Engineer: The target is an SseB family protein with this sequence: MLGDFRRTAVLVPFDEHDSLWTADFGGVRWICAFSDEAALADFARARGEAGRVRTYRTVLGARLLDVMVPMLPGPAGVALDAGADGGMLFPPVAGIVPDAVAVDLGGSR

The starting design is a 75-residue minibinder: MKMQVYEDLLKAKNIEEAKKIAEKEYSKKSKDPYKRFQYWQGKRLLKETKKGEDFKEVVRLYINLFRELFVKGLN

Predicted structure:
């Protein structure tokens, strides 16, 4: 599961301000990532923003977890295929994200 | 996916039992990273519950928001 995700390229949408699409829940900023264009389109449609997704980047899951998550302020994780069957969360804990940004290791970050 | 700690907190008789659930049922030393995350989530929710406030109302709100964001999609 985690290992398979880390080796998988996923779609990461950017909004009209060149910012990552994120959703806040439970004290965590969740990067929205998608398995394919259909999943991305479904998510954008559910938000009423289908015409506003102008760009996305294809990013390796490992890069999301190891590089992009630590760049965000505060606890952050990845939500894969939000709203779809088989959607998953990758929360900011040891073993999933780098120790420096894991909430379960006592860090204030 | 489901945040099991929230479902378990709804079963508590009172805030004292809820705190025991948040601290003991989901070990911060578990080998399962999702259980460690649930430990952290339970602790945050109870810390955010004010004195005299119905913590189950807060838990129900968290469950509903979780479903809207990750199970049903965003509106």
């Amino acid at each position: 599961m985690l290992g398979d995700f880390r080796r998988t390229a996923v779609l990461v949408p950017f909004d009209e301000h060149d910012s990552l699409w994120t959703a806040d829940f439970g004290g965590v900023r969740w990067i929205c990532a998608f398995s394919d264009e259909a999943a991305l389109a479904d998510f954008a449609r559910a938000r009423g923003e289908a015409g506003r997704v102008r760009t996305y980047r294809t990013v390796l899951g490992a890069r999301l977890l190891d590089v992009m998550v630590p760049m965000l302020p505060g606890p952050a994780g990845v939500a894969l295929d939000a709203g779809a069957d088989g959607g998953m969360l990758f929360p900011p804990v040891a073993g999933i994200v780098p120790d420096a940004v894991a909430v379960d290791l006592g860090g204030s970050r | 996916m489901k945040m099991q700690v929230y479902e378990d907190l709804l079963k508590a008789k009172n805030i004292e039992e809820a705190k025991k659930i948040a601290e003991k049922e989901y070990s911060k030393k578990s080998k399962d990273p999702y259980k460690r995350f649930q430990y952290w989530q339970g602790k945050r929710l109870l810390k955010e519950t004010k004195k005299g406030e119905d913590f189950k109302e807060v838990v129900r709100l968290y469950i509903n928001l979780f479903r809207e964001l990750f199970v049903k999609g965003l509106n």

How does it sit?

Analyst: All structures and binding effects here are computed predictions, not experimental findings. On binder helix 3, F37 nestles against target V28, W30 and P91 to V93, while W40 lies against target G27, V28 and V103. Binder R36 forms a salt bridge with target D104, and Y34, R36, Q41 and R44 hydrogen-bond to the target's backbone. On helix 4, Y62, L65, F66, L69 and F70 gather around target F25.

Engineer: Call the running best the template. How does Y62Q/L69I alter recognition of the target?

Analyst: Predicted recognition is about the same, so the template stays. Both helix 4 positions still touch target F25, which appears to accept a polar glutamine and a differently branched aliphatic side chain in this setting.

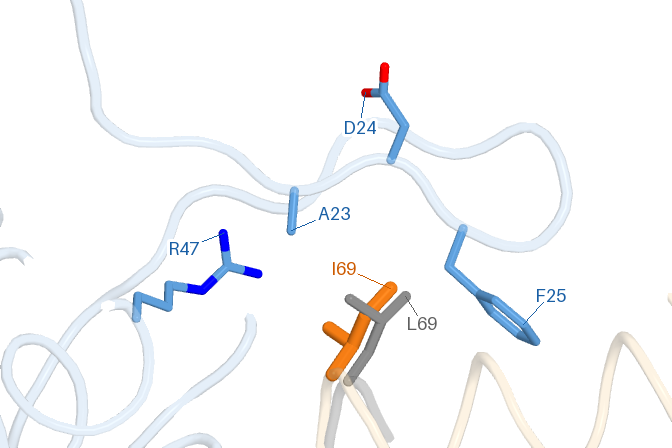
L69I beside target A23, F25 and R47, with the old side chain gray, the new one orange and target residues blue. Each close-up shows one of several predicted models, with close polar atoms joined by dashes; some don't hold up in repeat predictions, and the text doesn't count them.

Engineer: Does F37W/Q41R/F70Y make the binder stickier?

Analyst: No, it is predicted to be far less sticky, and it has no reliable placement. Binder F37 and F70 both meet hydrophobic surfaces that include target W30, and Q41 bonds to target G26. Larger replacements may crowd these sites, though no single mutation can be blamed.

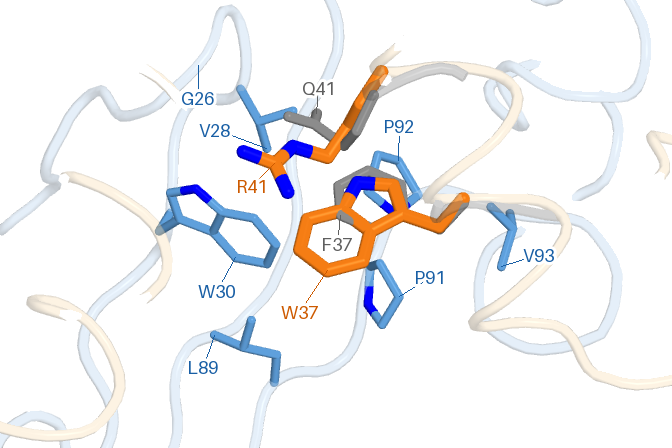
F37W and Q41R with target G26, V28, W30 and P91.

Engineer: Will F37Y/W40R/F66Y let it engage more strongly?

Analyst: No, far less strongly in the prediction, with its position uncertain. Hydroxyls are added to rings facing target W30 and F25, and a charge replaces the indole beside target V28. Burying polar groups without partners could be costly, but their effects are not separated here.

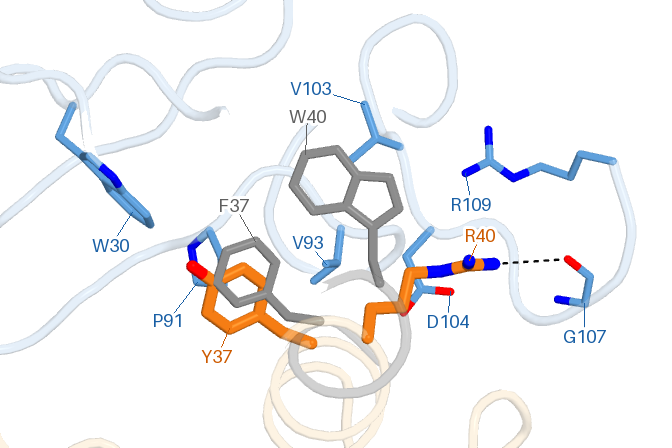
F37Y and W40R with target W30, P91, V103 and D104.

Engineer: Does Y34F/W40F make it a weaker binder?

Analyst: Yes, a far weaker one is predicted, with no dependable bound arrangement. Binder Y34, which bonds to the backbone of target L89, loses its hydroxyl, and the ring against target V28 and V103 shrinks. Keeping both positions aromatic is apparently not enough.

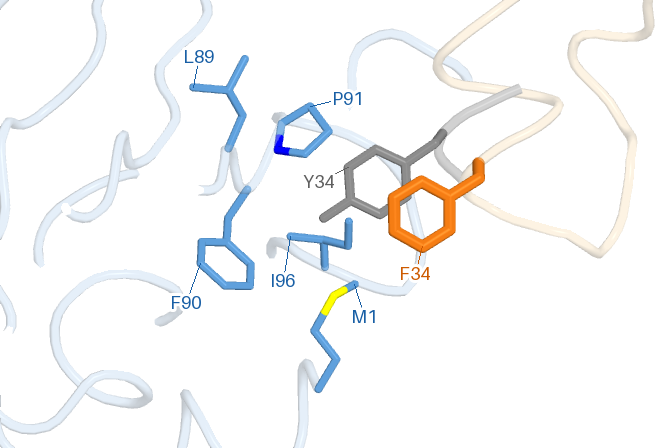
Y34F laid onto the template's pose, near target L89, P91 and I96.

Engineer: What does M1L/F66V do to recognition?

Analyst: Modelled recognition worsens. Leucine at the binder's N-terminus keeps the contact with target L89, but V66 loses it and holds only target F25. Binder W40, R44 and Y62 also shed contacts, although L69 gains a backbone bond to target G83. Valine may be too short to span the phenylalanine's site.

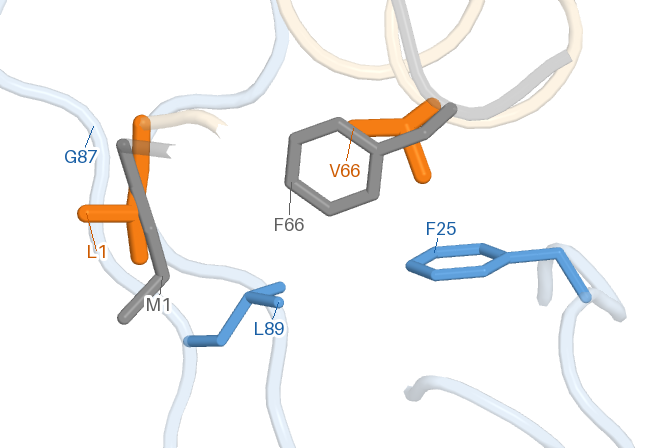
M1L and F66V with target F25, G87 and L89.

Engineer: Is the binder stickier with L69I/V71M?

Analyst: No, it is expected to be about equally sticky, and the template stands. Binder I69 stays against target F25 and adds a backbone hydrogen bond to target R47. Nearby on helix 4, M71 only grazes target G83, as valine does.

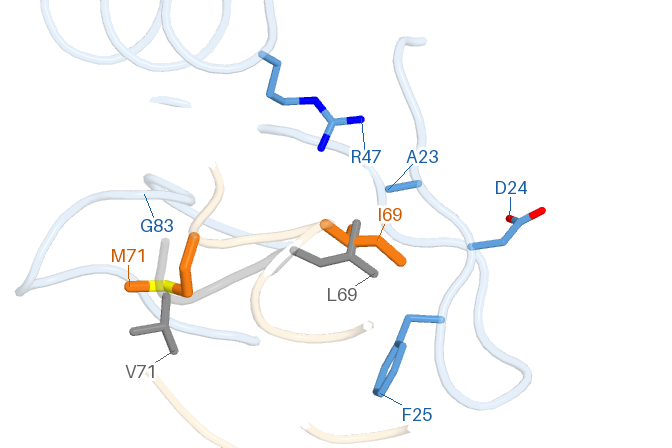
L69I and V71M with target F25, R47 and G83.

Engineer: Will P33L/Y62N/L65V strengthen engagement?

Analyst: No, computed engagement is far weaker, and the new contacts cannot be trusted. In the template, P33 on helix 3 rests on target I96, while Y62 and L65 meet target F25. Shortening the latter pair may uncover that ring, and asparagine and valine are both relatively poor helix formers.

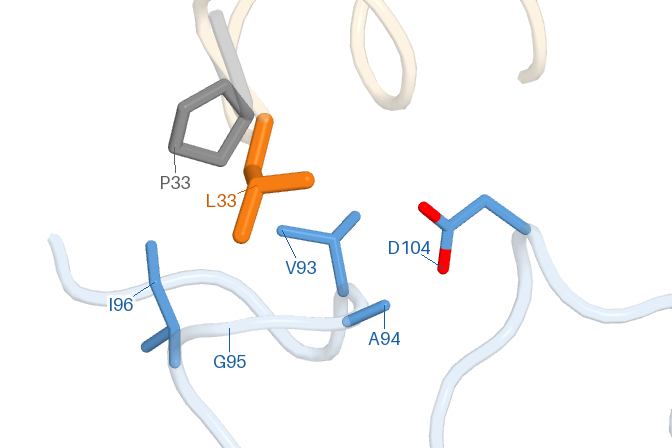
P33L overlaid on the template's pose, near target A94, G95 and I96.

Engineer: Can you tell me whether F66V/L69I/G73R weakens binding?

Analyst: Yes, predicted binding is weaker. Binder V66 again loses target L89, and I69 shifts from target F25 to A23. In the tail, R73 reaches target A46 to G48, where glycine has no steady contact, but that seems insufficient compensation. Both trials with F66V suggest that the larger ring is useful.

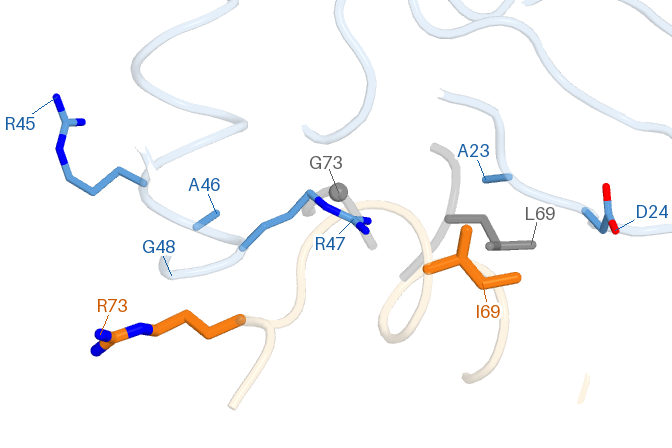
L69I and G73R near target A23, A46 and R47, with the old binder laid onto the new pose.

Engineer: How does Y34M/R36Y/G73T affect recognition?

Analyst: Predicted recognition worsens greatly, leaving no credible pose. Tyrosine cannot reproduce binder R36's salt bridge to target D104, and methionine removes the ring lying on target P91 and I96. Either loss could matter, as could restricting the flexible glycine in the tail.

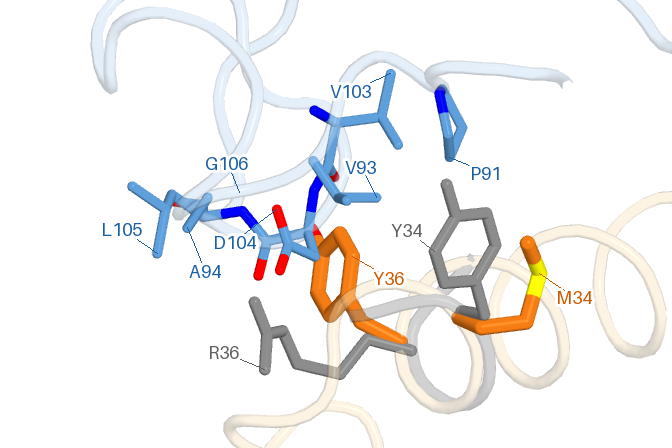
Y34M and R36Y laid onto the template's pose, near target P91, A94 and D104.

Engineer: Does F37Q/R44F/F66S make it stickier?

Analyst: No, it is modelled as far less sticky, and its placement is unresolved. Polar side chains replace the rings facing target W30 and F25, probably sacrificing hydrophobic burial on both helices. A phenylalanine side chain also cannot supply binder R44's hydrogen bond to target G26.

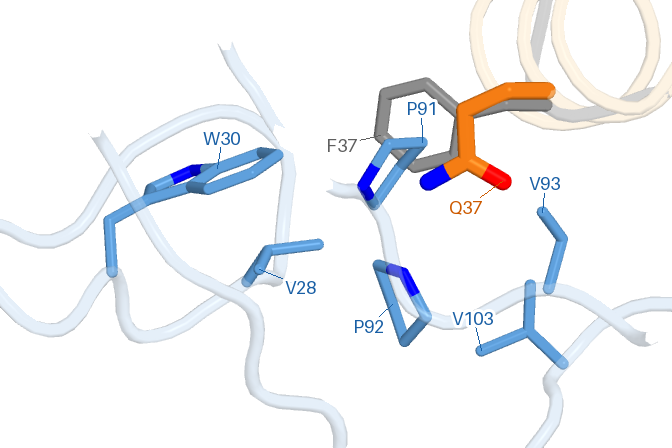
F37Q overlaid on the template's pose, near target V28, W30 and P91.

Engineer: Will E25K/W40R/L69I let it engage more strongly?

Analyst: Yes, more strongly by prediction, and this becomes the template. Binder R40 gives up tryptophan's contacts with target G27 and V28, bonds to the backbone of target V103 and lies against D104, whose negative charge should suit it. Binder I69 keeps target F25, and K25 on helix 2 has no steady contact. Binder Y34 loses its hydrogen bond, and Y62 loosens from target F25. Arginine is a plausible contributor, but it is not isolated, and it does not rescue the earlier F37Y/W40R/F66Y combination.

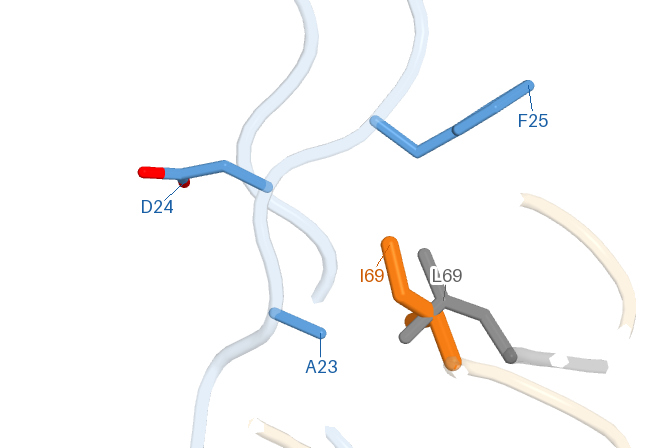
L69I with target A23, D24 and F25.

Engineer: Does Y62Q/V71M make this new template a weaker binder?

Analyst: Yes, it is predicted to be far weaker, with no trustworthy pose. Binder Y62 and V71 only brush target F25 and G83, respectively, and each mutation appears in an earlier neutral trial. The contacts do not explain this result.

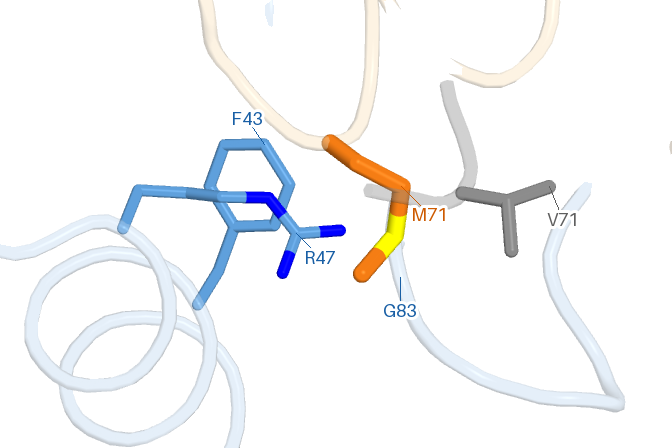
V71M laid onto the template's pose, near target F43, R47 and G83.

Engineer: How does R40L/Q41D/L65M alter recognition?

Analyst: Computed recognition worsens. Binder L40 still touches target V103 and D104 but lacks the hydrogen bond, and the shorter D41 loses glutamine's bond to target G26. Binder M65 keeps target F25 and Y62 regains it, so the lost polar contacts on helix 3 seem the likelier cause.

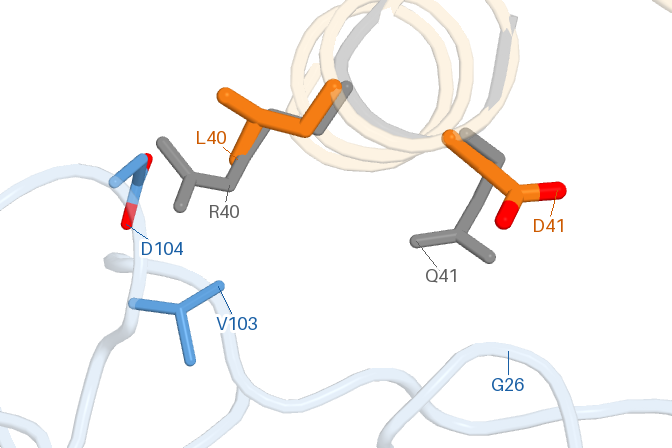
R40L and Q41D with target G26, V103 and D104.

Engineer: Is M1I/V71W any stickier?

Analyst: No, less sticky in the prediction. Binder I1 keeps methionine's contacts with target G87, M88 and L89. Despite its bulk, W71 merely skims target G83 and D85, adding little to valine's glancing contact. The contacts offer no clear reason for the decline.

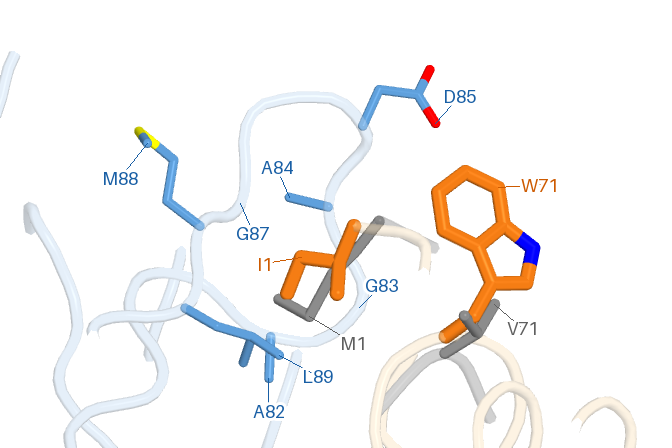
M1I and V71W with target G83, D85, M88 and L89.

Engineer: Will M3T/Y62Q/G73N give stronger engagement?

Analyst: No, it is expected to be far weaker, and the binder cannot be placed reliably. The original residues make only light contact: M3 and Y62 near target F25, and G73 near target F43 and R47. Y62Q features in both large setbacks on this template, so the tyrosine might support the binder's own structure, but that is conjecture.

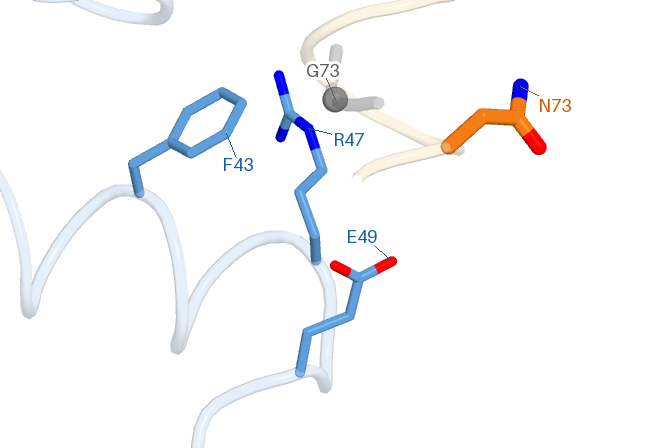
G73N overlaid on the template's pose, near target F43, R47 and E49.

Engineer: I wonder whether M3L/R40W/R44K makes it a weaker binder.

Analyst: Yes, modelled binding is weaker. Binder W40 recovers target G27 and V28, and Y34 regains its hydrogen bond, but the bond to target V103 and position 40's contact with target D104 disappear. Binder L3 remains peripheral, and K44 still meets target G26. This supports arginine at position 40 without isolating it.

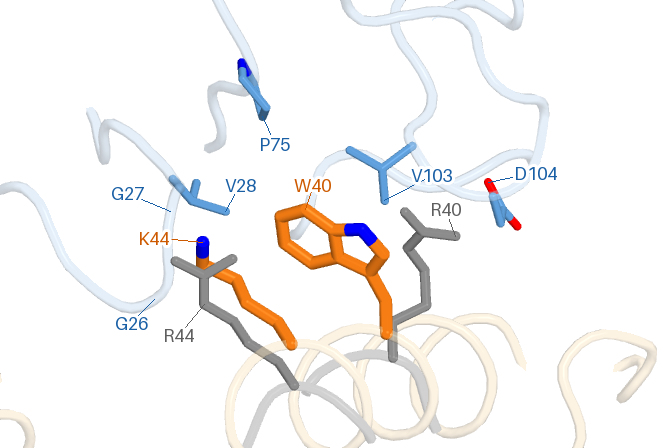
R40W and R44K with target G26, V28, V103 and D104.

Engineer: What does T49I/V71M do to recognition?

Analyst: Predicted recognition improves, and this becomes the template. Binder M71 now settles against target G83. Binder M3 gains target F25 and F70 gains target A82, while F37 loses target P92. Loop position 49 has no steady target contact before or after, so any effect there is probably indirect. Since earlier trials with V71M bring no gain, methionine's value seems to depend on the accompanying residues.

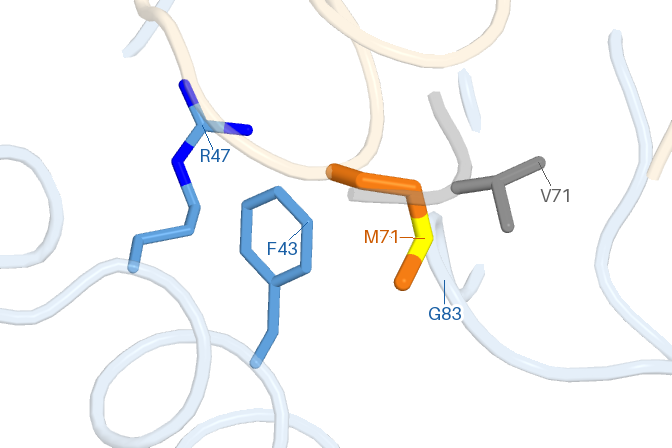
V71M with target F43, R47 and G83.

Engineer: Does P33I/R36H/F70V make that template stickier?

Analyst: No, far less sticky by prediction, with no convincing bound position. Histidine is shorter than arginine and mostly neutral, so the salt bridge to target D104 is probably lost. Valine is unlikely to fill binder F70's site among target F25, W30, A79, A82 and L89. Replacing the proline beside target I96 may also contribute.

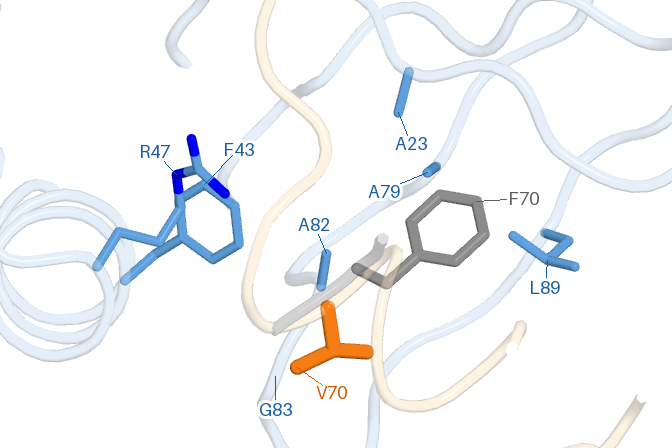
F70V with target A79, A82, G83 and L89.

Engineer: Will Q41I/K72R/L74E let it engage more strongly?

Analyst: No, computed engagement is far weaker, and the pose is uncertain. Isoleucine cannot make glutamine's side-chain hydrogen bond to target G26. Binder K72 only grazes target R47, and L74 has no steady contact in this template, so their part is unclear.

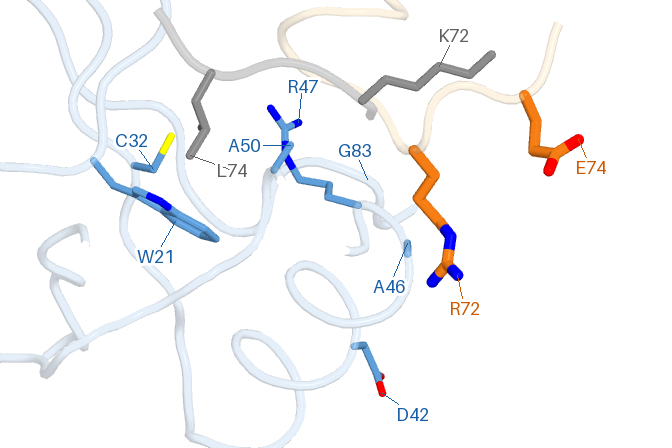
K72R and L74E laid onto the template's pose, near target D42, A46 and R47.

Engineer: Which design comes out best overall?

Analyst: The one carrying E25K/W40R/T49I/L69I/V71M, which is predicted to bind far better than the start, with a confidently modelled interface. Its sequence is: MKMQVYEDLLKAKNIEEAKKIAEKKYSKKSKDPYKRFQYRQGKRLLKEIKKGEDFKEVVRLYINLFREIFMKGLN

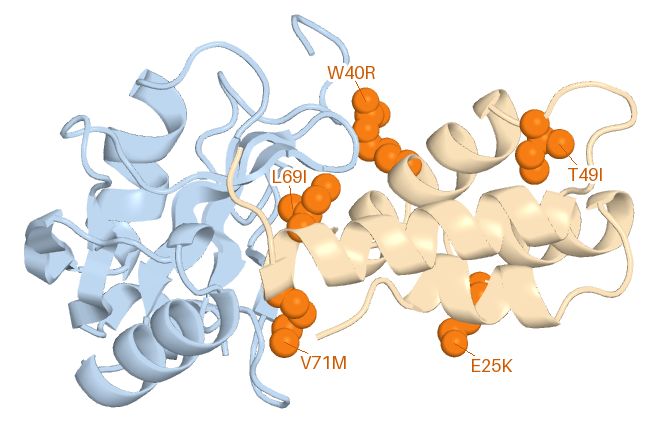
The final complex, with the target pale blue, the binder pale orange and side chains that differ from the start as orange spheres.

Engineer: What does this target want from a binder?

Analyst: The predictions favor hydrophobic anchors bordered by polar contacts. Binder F37 covers the patch around target V28, W30 and P91, with P33 and Y34 alongside on target I96. Binder F66 and F70 span target F25 and L89, while L65 and either leucine or isoleucine at 69 add aliphatic packing on target F25.

Around those anchors, they favor long polar side chains: binder R36 for the charge of target D104, R40 for the backbone of target V103, and Q41 for the backbone of target G26. Binder M71 is favored in company with I49.

They disfavor combinations that shrink the anchoring phenylalanines or make them polar, remove those hydrogen-bonding side chains, or replace binder Y62 once E25K/W40R/L69I is present. Because every trial changes several residues, these preferences remain inferences about individual positions.